A binder for this site must reconcile charged and hydrogen-bonding groups with aromatic and aliphatic surfaces, spread across both strands and loops. The target is a cupin fold metalloprotein of the WbuC family from Pseudoalteromonas, and the sequence used may represent one domain of it.

Target sequence: MKQPHSATSAGAQYIQAPIIQLSTKHLAELKTLAANAHNGRFRYCLHESHEAAIQEMIICLHGMSYFPPHRHPTGVVESYHMIEGQMDVFTFDDAGNIIGKTALAPIHASDENKVFFHKVTSPCYHTVVPRSEYVIYHEVLTGPWVPDYTSQTAPFSPAPEDRAAVDKFIRELNEFRV

Starting design, a 75-residue minibinder: NVDPNDPKEVKDTVNELVERVMNEHEPDLKHLDRDFLEKKLRKVGKRAVKLGITDREELIETLENQLELEDFGGF

This is the structural model for those sequences.
Amino acid sequence: MKQPHSATSAGAQYIQAPIIQLSTKHLAELKTLAANAHNGRFRYCLHESHEAAIQEMIICLHGMSYFPPHRHPTGVVESYHMIEGQMDVFTFDDAGNIIGKTALAPIHASDENKVFFHKVTSPCYHTVVPRSEYVIYHEVLTGPWVPDYTSQTAPFSPAPEDRAAVDKFIRELNEFRV
Amino acid sequence: NVDPNDPKEVKDTVNELVERVMNEHEPDLKHLDRDFLEKKLRKVGKRAVKLGITDREELIETLENQLELEDFGGF
């Protein structure tokens, strides 16, 4: 069988083959890639291109990076299936108030208070905050991916380069209690 | 360091650094809309200088971080 072709940089590698199979060796490699990524996020893309009807990825997060709140337009669904580690998903109203917080963990570490699967079926501003050194999850998203449309950054999200605003925002998320 | 009060210097430096970042990552960008990415990175670079990020290496890191955020697959 032909080995998957991959491209590195910009936080992603494509794995393209007639049959794609991943093992814990791939997860170890993905952690190394995420640890070396600028924002601590790296993914294996399992779809053929941004034109694919199903966008599918294995994503690793390392450390406490800032992921700008965003939403997907009507008709785009997004799901997370936890593989390793823990993270929180925060949801927001249009004004940027936190309206929800969900703890995510893998199936063997999940319970009534920590879910292993999360799916968004309608537009809702959200972001993730890692709660372990490494987080690995499987993501599926409706394609095709259209730049500046499929993911719509929330107007209340701090610019990633605005350190002070980002730190304040992350502190607010960390201090949020249900 | 770029002078944030010199619009021509800001424009020229940001354009140079965006071209450098795009060229350095070209093999990994062929699946993306390059014109969209360049325009986005130029906006981000100008905004970063406005926020006081005037060191060239810090600007490059800012542009590379944005490129990783614009790479598809969720957020």

All structures are computed, and every binding outcome is a prediction drawn from a modelled interface rather than a measurement. Each variant is built on and compared with the reference, the best design up to that point, initially the starting design. Substituted positions always belong to the binder.

His31 to Gln with Glu68 to Phe leaves predicted binding essentially unchanged. Loop residue 31 gives up packing against target Tyr14 and a backbone hydrogen bond to target His50. In helix 3, Phe68 still lies against target Ala10 and His38 but cannot reproduce the glutamate's hydrogen bonds to the target backbone at His38 and Asn39. Either these contacts contribute little here or the two substitutions offset each other.

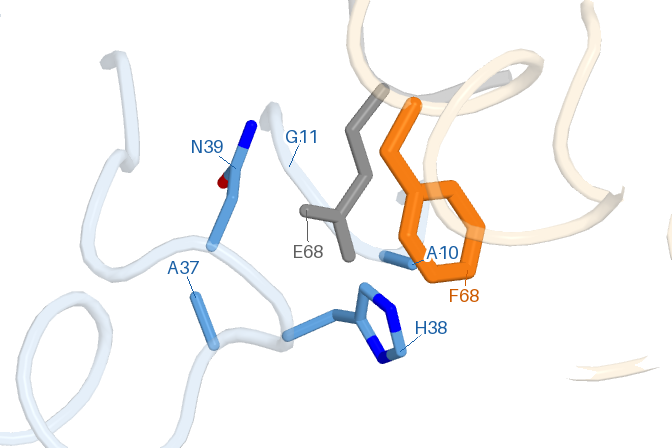
Glu68 to Phe beside target Ala10, His38 and Asn39, with the old side chain gray, the new one orange and target residues blue. Each close-up shows one of several predicted models, with close polar atoms joined by dashes; the description keeps to bonds found in a majority of the models.

The variant combining Arg47 to Tyr and Ala48 to Arg, both in helix 2, is predicted to bind far more weakly. In the reference, Arg47 rests against target Ala159 and forms a salt bridge with target Glu161, which Ala48 only grazes. The variant cannot be placed reliably on the target, so a lost ion pair and crowding at position 48 are only possible causes.

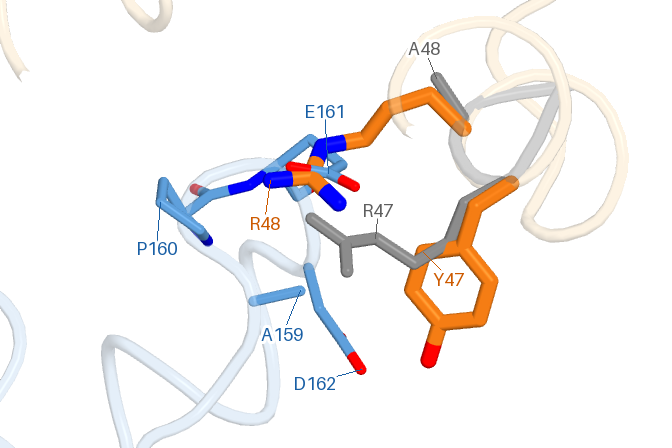
Arg47 to Tyr and Ala48 to Arg, superimposed on the reference pose near target Ala159 and Glu161.

With Gly74 to His and Phe75 to Asn in the C-terminal tail, the prediction stays about level. His74 gains packing against target Met57 and Trp145 and a hydrogen bond to target Glu139. Asn75 loses the phenyl ring's contacts with target Phe67 and Val128 but hydrogen-bonds to target Tyr80, Tyr137 and Glu139. Gains and losses appear to balance.

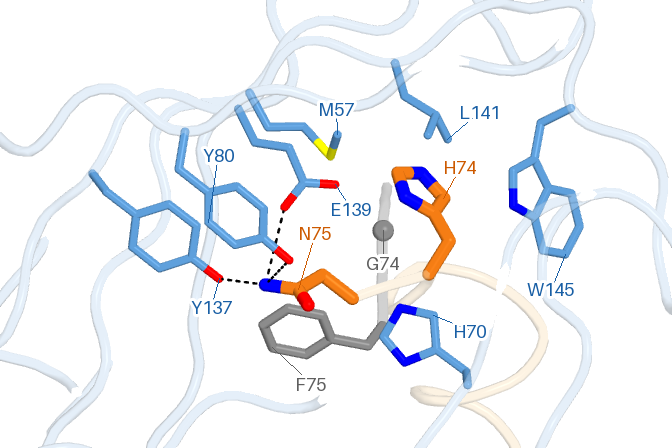
Gly74 to His and Phe75 to Asn among target Met57, Tyr80, Tyr137, Glu139 and Trp145.

Phe72 to Met, also in the tail, makes no appreciable difference to predicted binding. The ring contacts target Tyr14 and His50, whereas methionine lies along target Arg41 and Arg43, suggesting that a flexible nonpolar chain can find comparable packing.

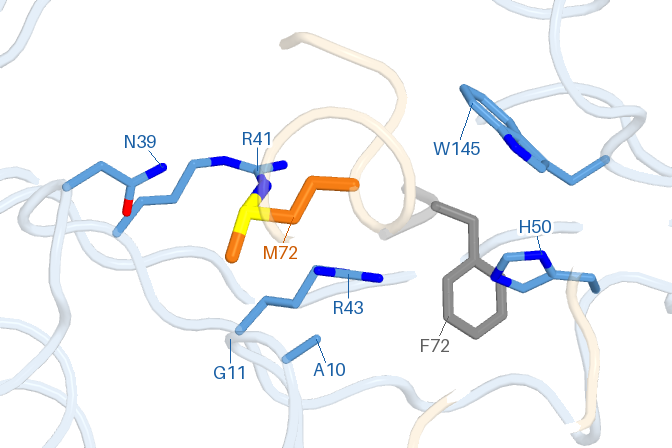
Phe72 to Met near target Arg41, Arg43 and His50.

His31 to Gly comes out far ahead in the prediction and becomes the reference. The loop loses its contacts with target Tyr14 and His50, and Gly31 merely brushes target Glu51. Elsewhere, binder His25 now packs against target Ala10 and hydrogen-bonds to its backbone, while binder Leu32 reaches target Pro147. The Gln31 variant sheds the same histidine contacts without benefit, so glycine's small size or backbone freedom may be what lets the binder settle differently.

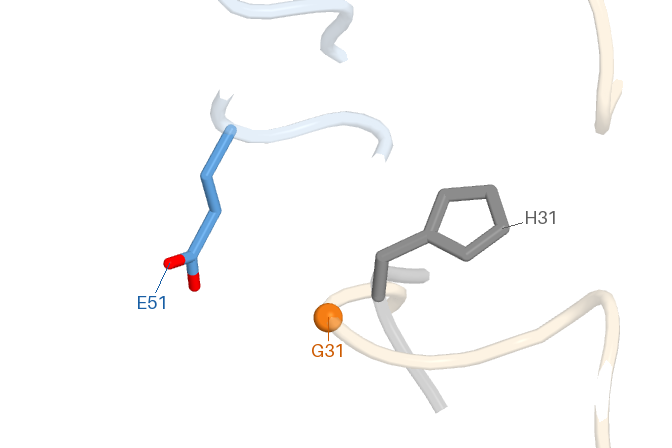
His31 to Gly near target Glu51, with the earlier binder superimposed on the new pose.

Predicted binding is improved by Asp71 to Trp together with Phe75 to Gly, and both are carried forward. At the end of helix 3, Trp71 keeps the hydrogen bonds that aspartate makes to target His50 and adds packing against it. Gly75 forfeits the ring's contacts, including those with target Ile59 and Phe67, while its backbone bonds to target Tyr80, Tyr137 and Glu139. A minimal terminal residue may fit these polar groups better, but neither substitution can be credited alone.

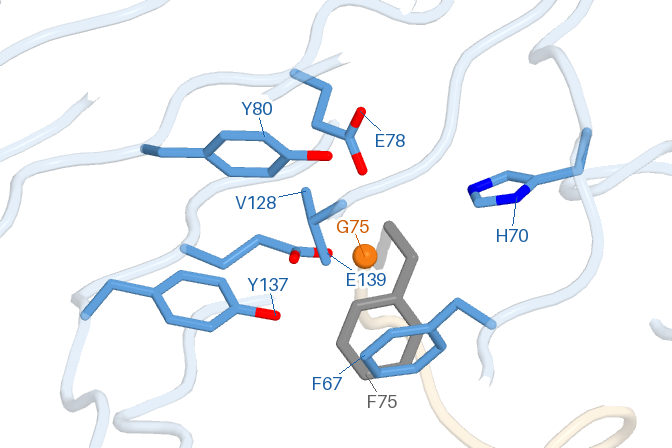
Phe75 to Gly among target Phe67, Tyr80, Tyr137 and Glu139.

Pairing Phe72 to Asn with Gly74 to Ala reduces predicted binding. In this reference, Phe72 covers a patch formed by target Ala12, Tyr14, Arg43 and Cys45, which the smaller, polar asparagine leaves for target Met57. Ala74 also loses the backbone hydrogen bond to target Glu139, and either loss could be responsible.

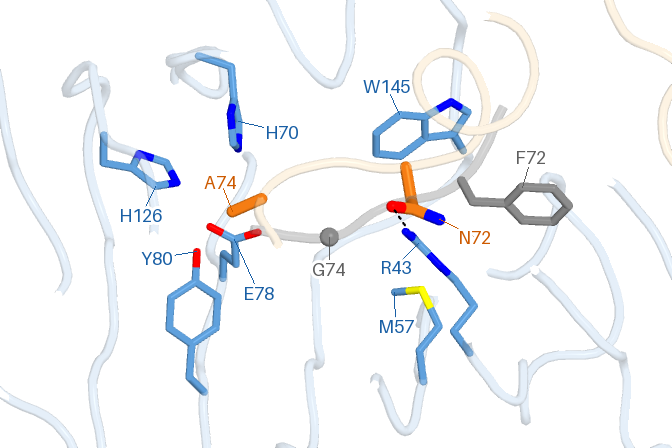
Phe72 to Asn and Gly74 to Ala near target Arg43, Met57 and His70.

Trp71 to Gly with Phe72 to Val falls far behind in the prediction. Position 71 retains only its backbone bond to target His50, and Val72 makes a backbone bond to target Arg43 in place of the ring's broad packing. Shrinking two adjacent side chains probably sacrifices buried surface, and glycine may also loosen the helix end.

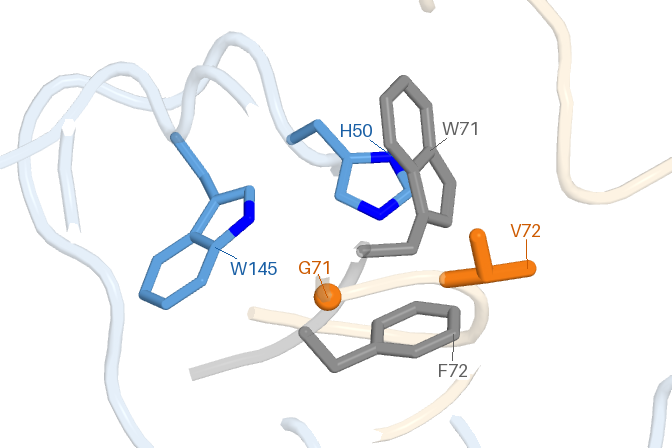
Trp71 to Gly and Phe72 to Val near target His50 and Trp145, with the earlier binder superimposed on the new pose.

For Leu32 to Phe, in the loop after helix 1, predicted binding is about the same. The ring reaches target Pro147, whereas leucine has no persistent contact in this reference. Binder Phe36 loses its contact with that proline, however, so one ring seems simply to replace another.

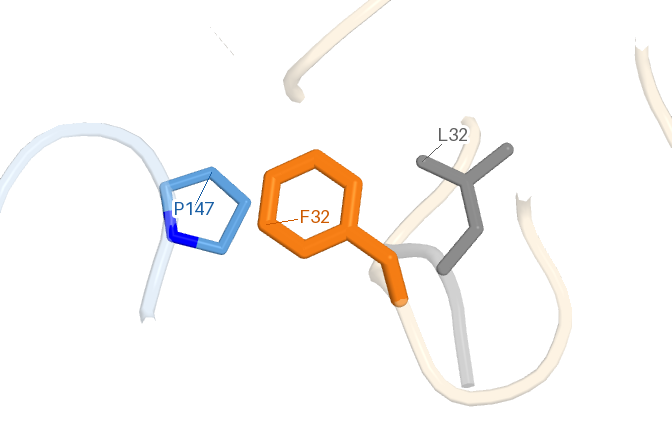
Leu32 to Phe beside target Pro147.

Phe36 to Lys and Val44 to Arg, both in helix 2, together cause a large reduction in predicted binding. Packing against target Pro147 and Asp148 disappears at position 36, as does the hydrogen bond from binder Asn65 to target Arg41. Salt bridges form from Arg44 to target Glu161 and from binder Lys40 to target Asp148, so additional ion pairs do not guarantee a better prediction.

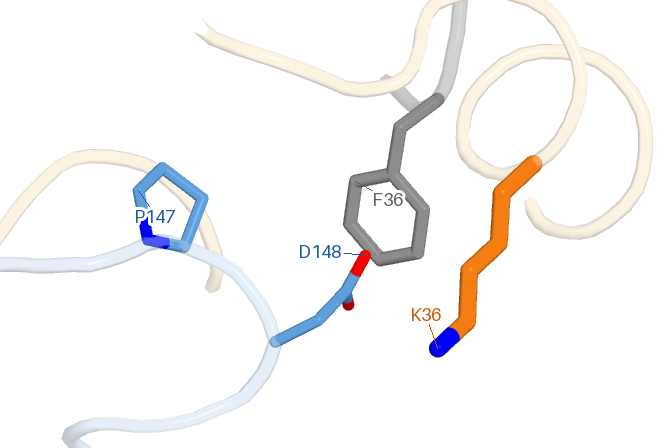
Phe36 to Lys beside target Pro147 and Asp148.

The Gly73 to Lys variant is predicted to bind more weakly. Glycine bonds through its backbone to target Arg43, whereas lysine engages target Trp145, Ser151 and Thr153. Binder Leu69 also leaves target Phe67, and binder His25 loses its hydrogen bond to target Ala10. Accommodating a long side chain in the tail may disturb more than its new contacts repay.

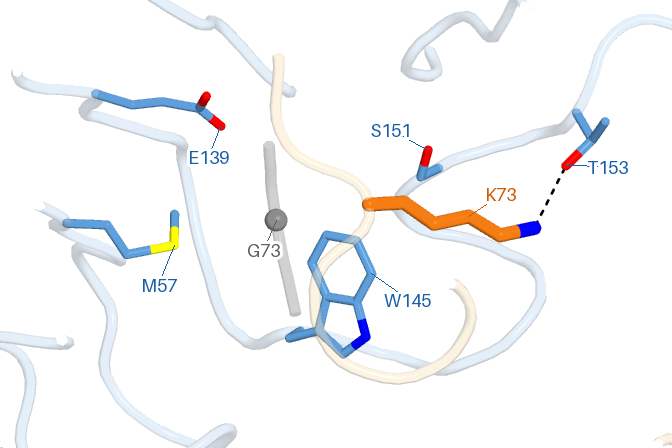
Gly73 to Lys near target Trp145, Ser151 and Thr153.

When Trp71 to Asp accompanies Phe72 to Val, predicted binding is reduced. Asp71 hydrogen-bonds to target Ser9 and His50 but lacks the indole's packing, and Val72 touches only target Arg43. The penalty is milder than with Gly71 beside the same valine, suggesting that a side chain at position 71 helps, through contacts or helix stability.

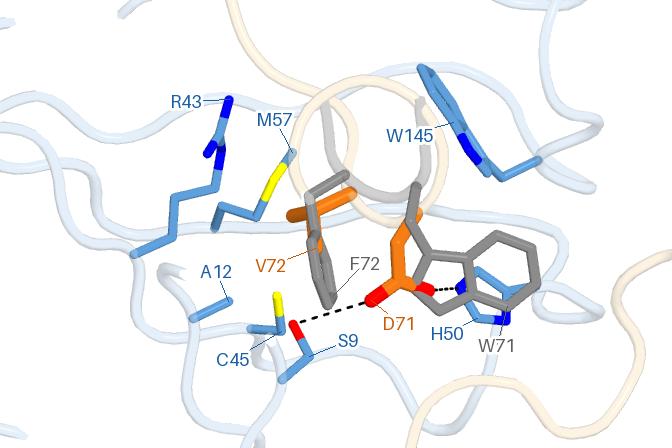
Trp71 to Asp and Phe72 to Val near target Ser9, Arg43 and His50.

Lys30 to Val with Glu68 to Tyr lowers predicted binding sharply. Loop residue 30 only skims target His50 in either form. Glu68, by contrast, forms salt bridges with target Arg41 and Arg43 and a hydrogen bond to target Asn39, while tyrosine keeps only packing against target Ala10. Lost charge pairing is the likelier cause, although it is not isolated. This would fit the tolerance of Phe68 in the starting design, where Glu68 lacks these salt bridges.

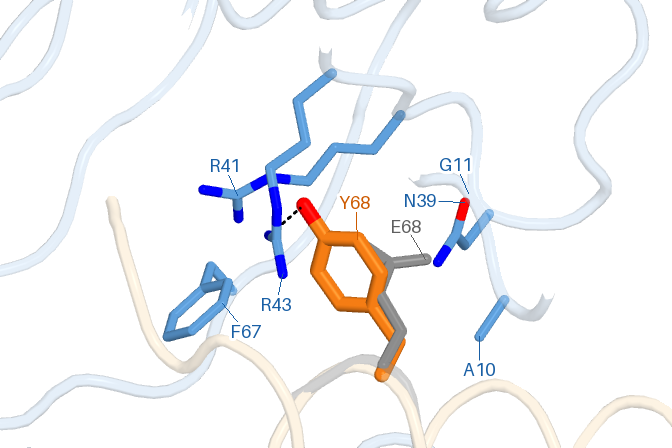
Glu68 to Tyr near target Ala10, Asn39, Arg41 and Arg43.

Phe36 to Asn is roughly neutral in the prediction. Its packing against target Pro147 and Asp148 is lost, while binder Lys40 gains a possibly compensating salt bridge to that aspartate. Loss of the ring is therefore unlikely by itself to explain the large penalty of Lys36 with Arg44.

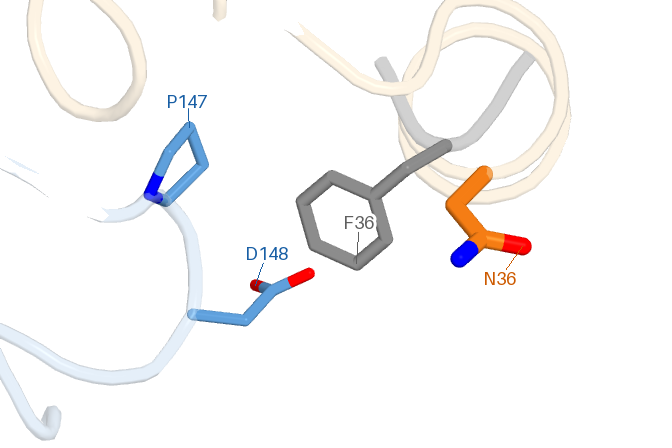
Phe36 to Asn beside target Pro147 and Asp148.

Gly75 to Asn comes out behind in the prediction. The terminal residue gains contacts with target Phe67 and His70 and keeps its backbone bond to target Glu139, but loses those to target Tyr80 and Tyr137. Although asparagine is tolerated in place of phenylalanine alongside binder His74, glycine appears to position the terminal backbone better here.

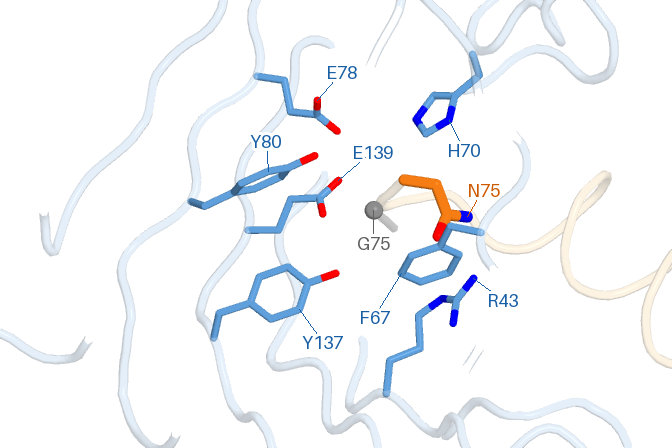
Gly75 to Asn among target Phe67, His70, Tyr80, Tyr137 and Glu139.

Predicted binding is effectively unchanged by Asn65 to Asp with Phe72 to Ile. In helix 3, residue 65 exchanges hydrogen bonds to target Asn39 and Arg41 for one to target His38. Ile72 retains packing against target Ala12 and Arg43, which may preserve enough of the nonpolar contact made by phenylalanine.

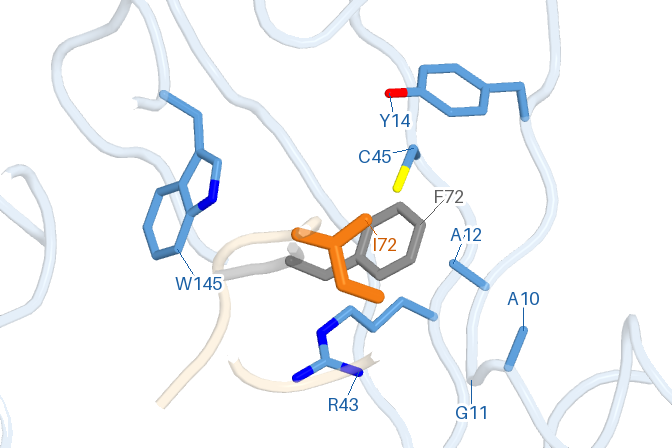
Phe72 to Ile among target Ala12, Tyr14, Arg43 and Cys45.

The Trp71 to Met variant is predicted to bind more tightly and becomes the reference. Methionine gives up the indole's contacts with target His50, keeps the backbone bond to it and adds another to target Trp145. Binder Asp28 gains a backbone bond to target His50, and binder Leu37 meets target Pro147. The slimmer side chain may allow the surrounding binder to seat more closely.

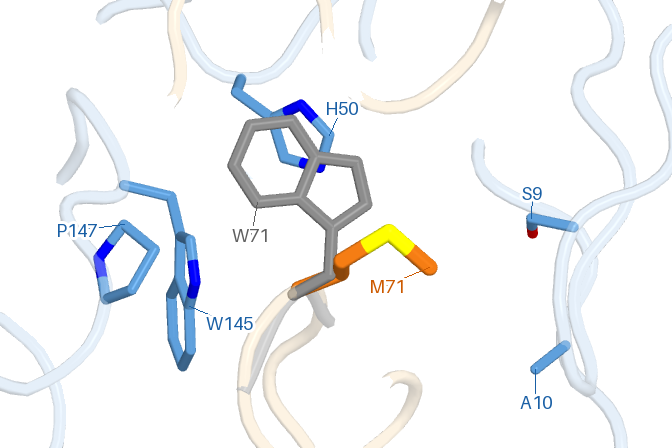
Trp71 to Met near target His50, Trp145 and Pro147.

This variant is the best overall and ranks far ahead of the starting design in the prediction. It differs from the start by His31 to Gly, Asp71 to Met and Phe75 to Gly.

Final design: NVDPNDPKEVKDTVNELVERVMNEHEPDLKGLDRDFLEKKLRKVGKRAVKLGITDREELIETLENQLELEMFGGG

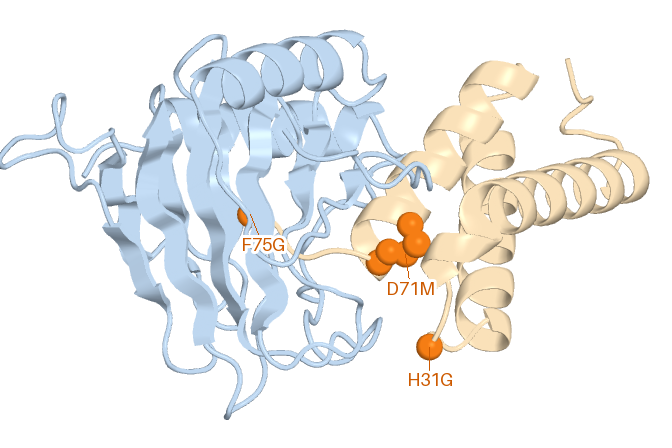
The final complex, with the target pale blue, the binder pale orange and side chains that differ from the start shown as orange spheres.

The predictions favor an interface centered on the end of binder helix 3 and its tail. Glu68 supplies an acid for target Arg41 and Arg43, and a flexible methionine at position 71 accompanies backbone bonds to target His50 and Trp145. Position 72 suits a substantial nonpolar side chain, with phenylalanine covering target Ala12, Tyr14, Arg43 and Cys45, and methionine or isoleucine tolerated in the contexts tested. Glycines at positions 73 to 75 present backbone groups to target Arg43, Tyr80, Tyr137 and Glu139. Elsewhere in the binder, glycine is strongly favored at position 31, Arg47 is worth retaining opposite target Glu161, and positions 32 and 36 allow some variation.

The predictions disfavor lysine at binder position 73 and asparagine in place of Gly75. On the less direct evidence of paired substitutions, they also argue against removing the acid at position 68 once it pairs with the target arginines, placing glycine at 71 or valine or asparagine at 72, and introducing Tyr47 with Arg48 or Lys36 with Arg44 in helix 2.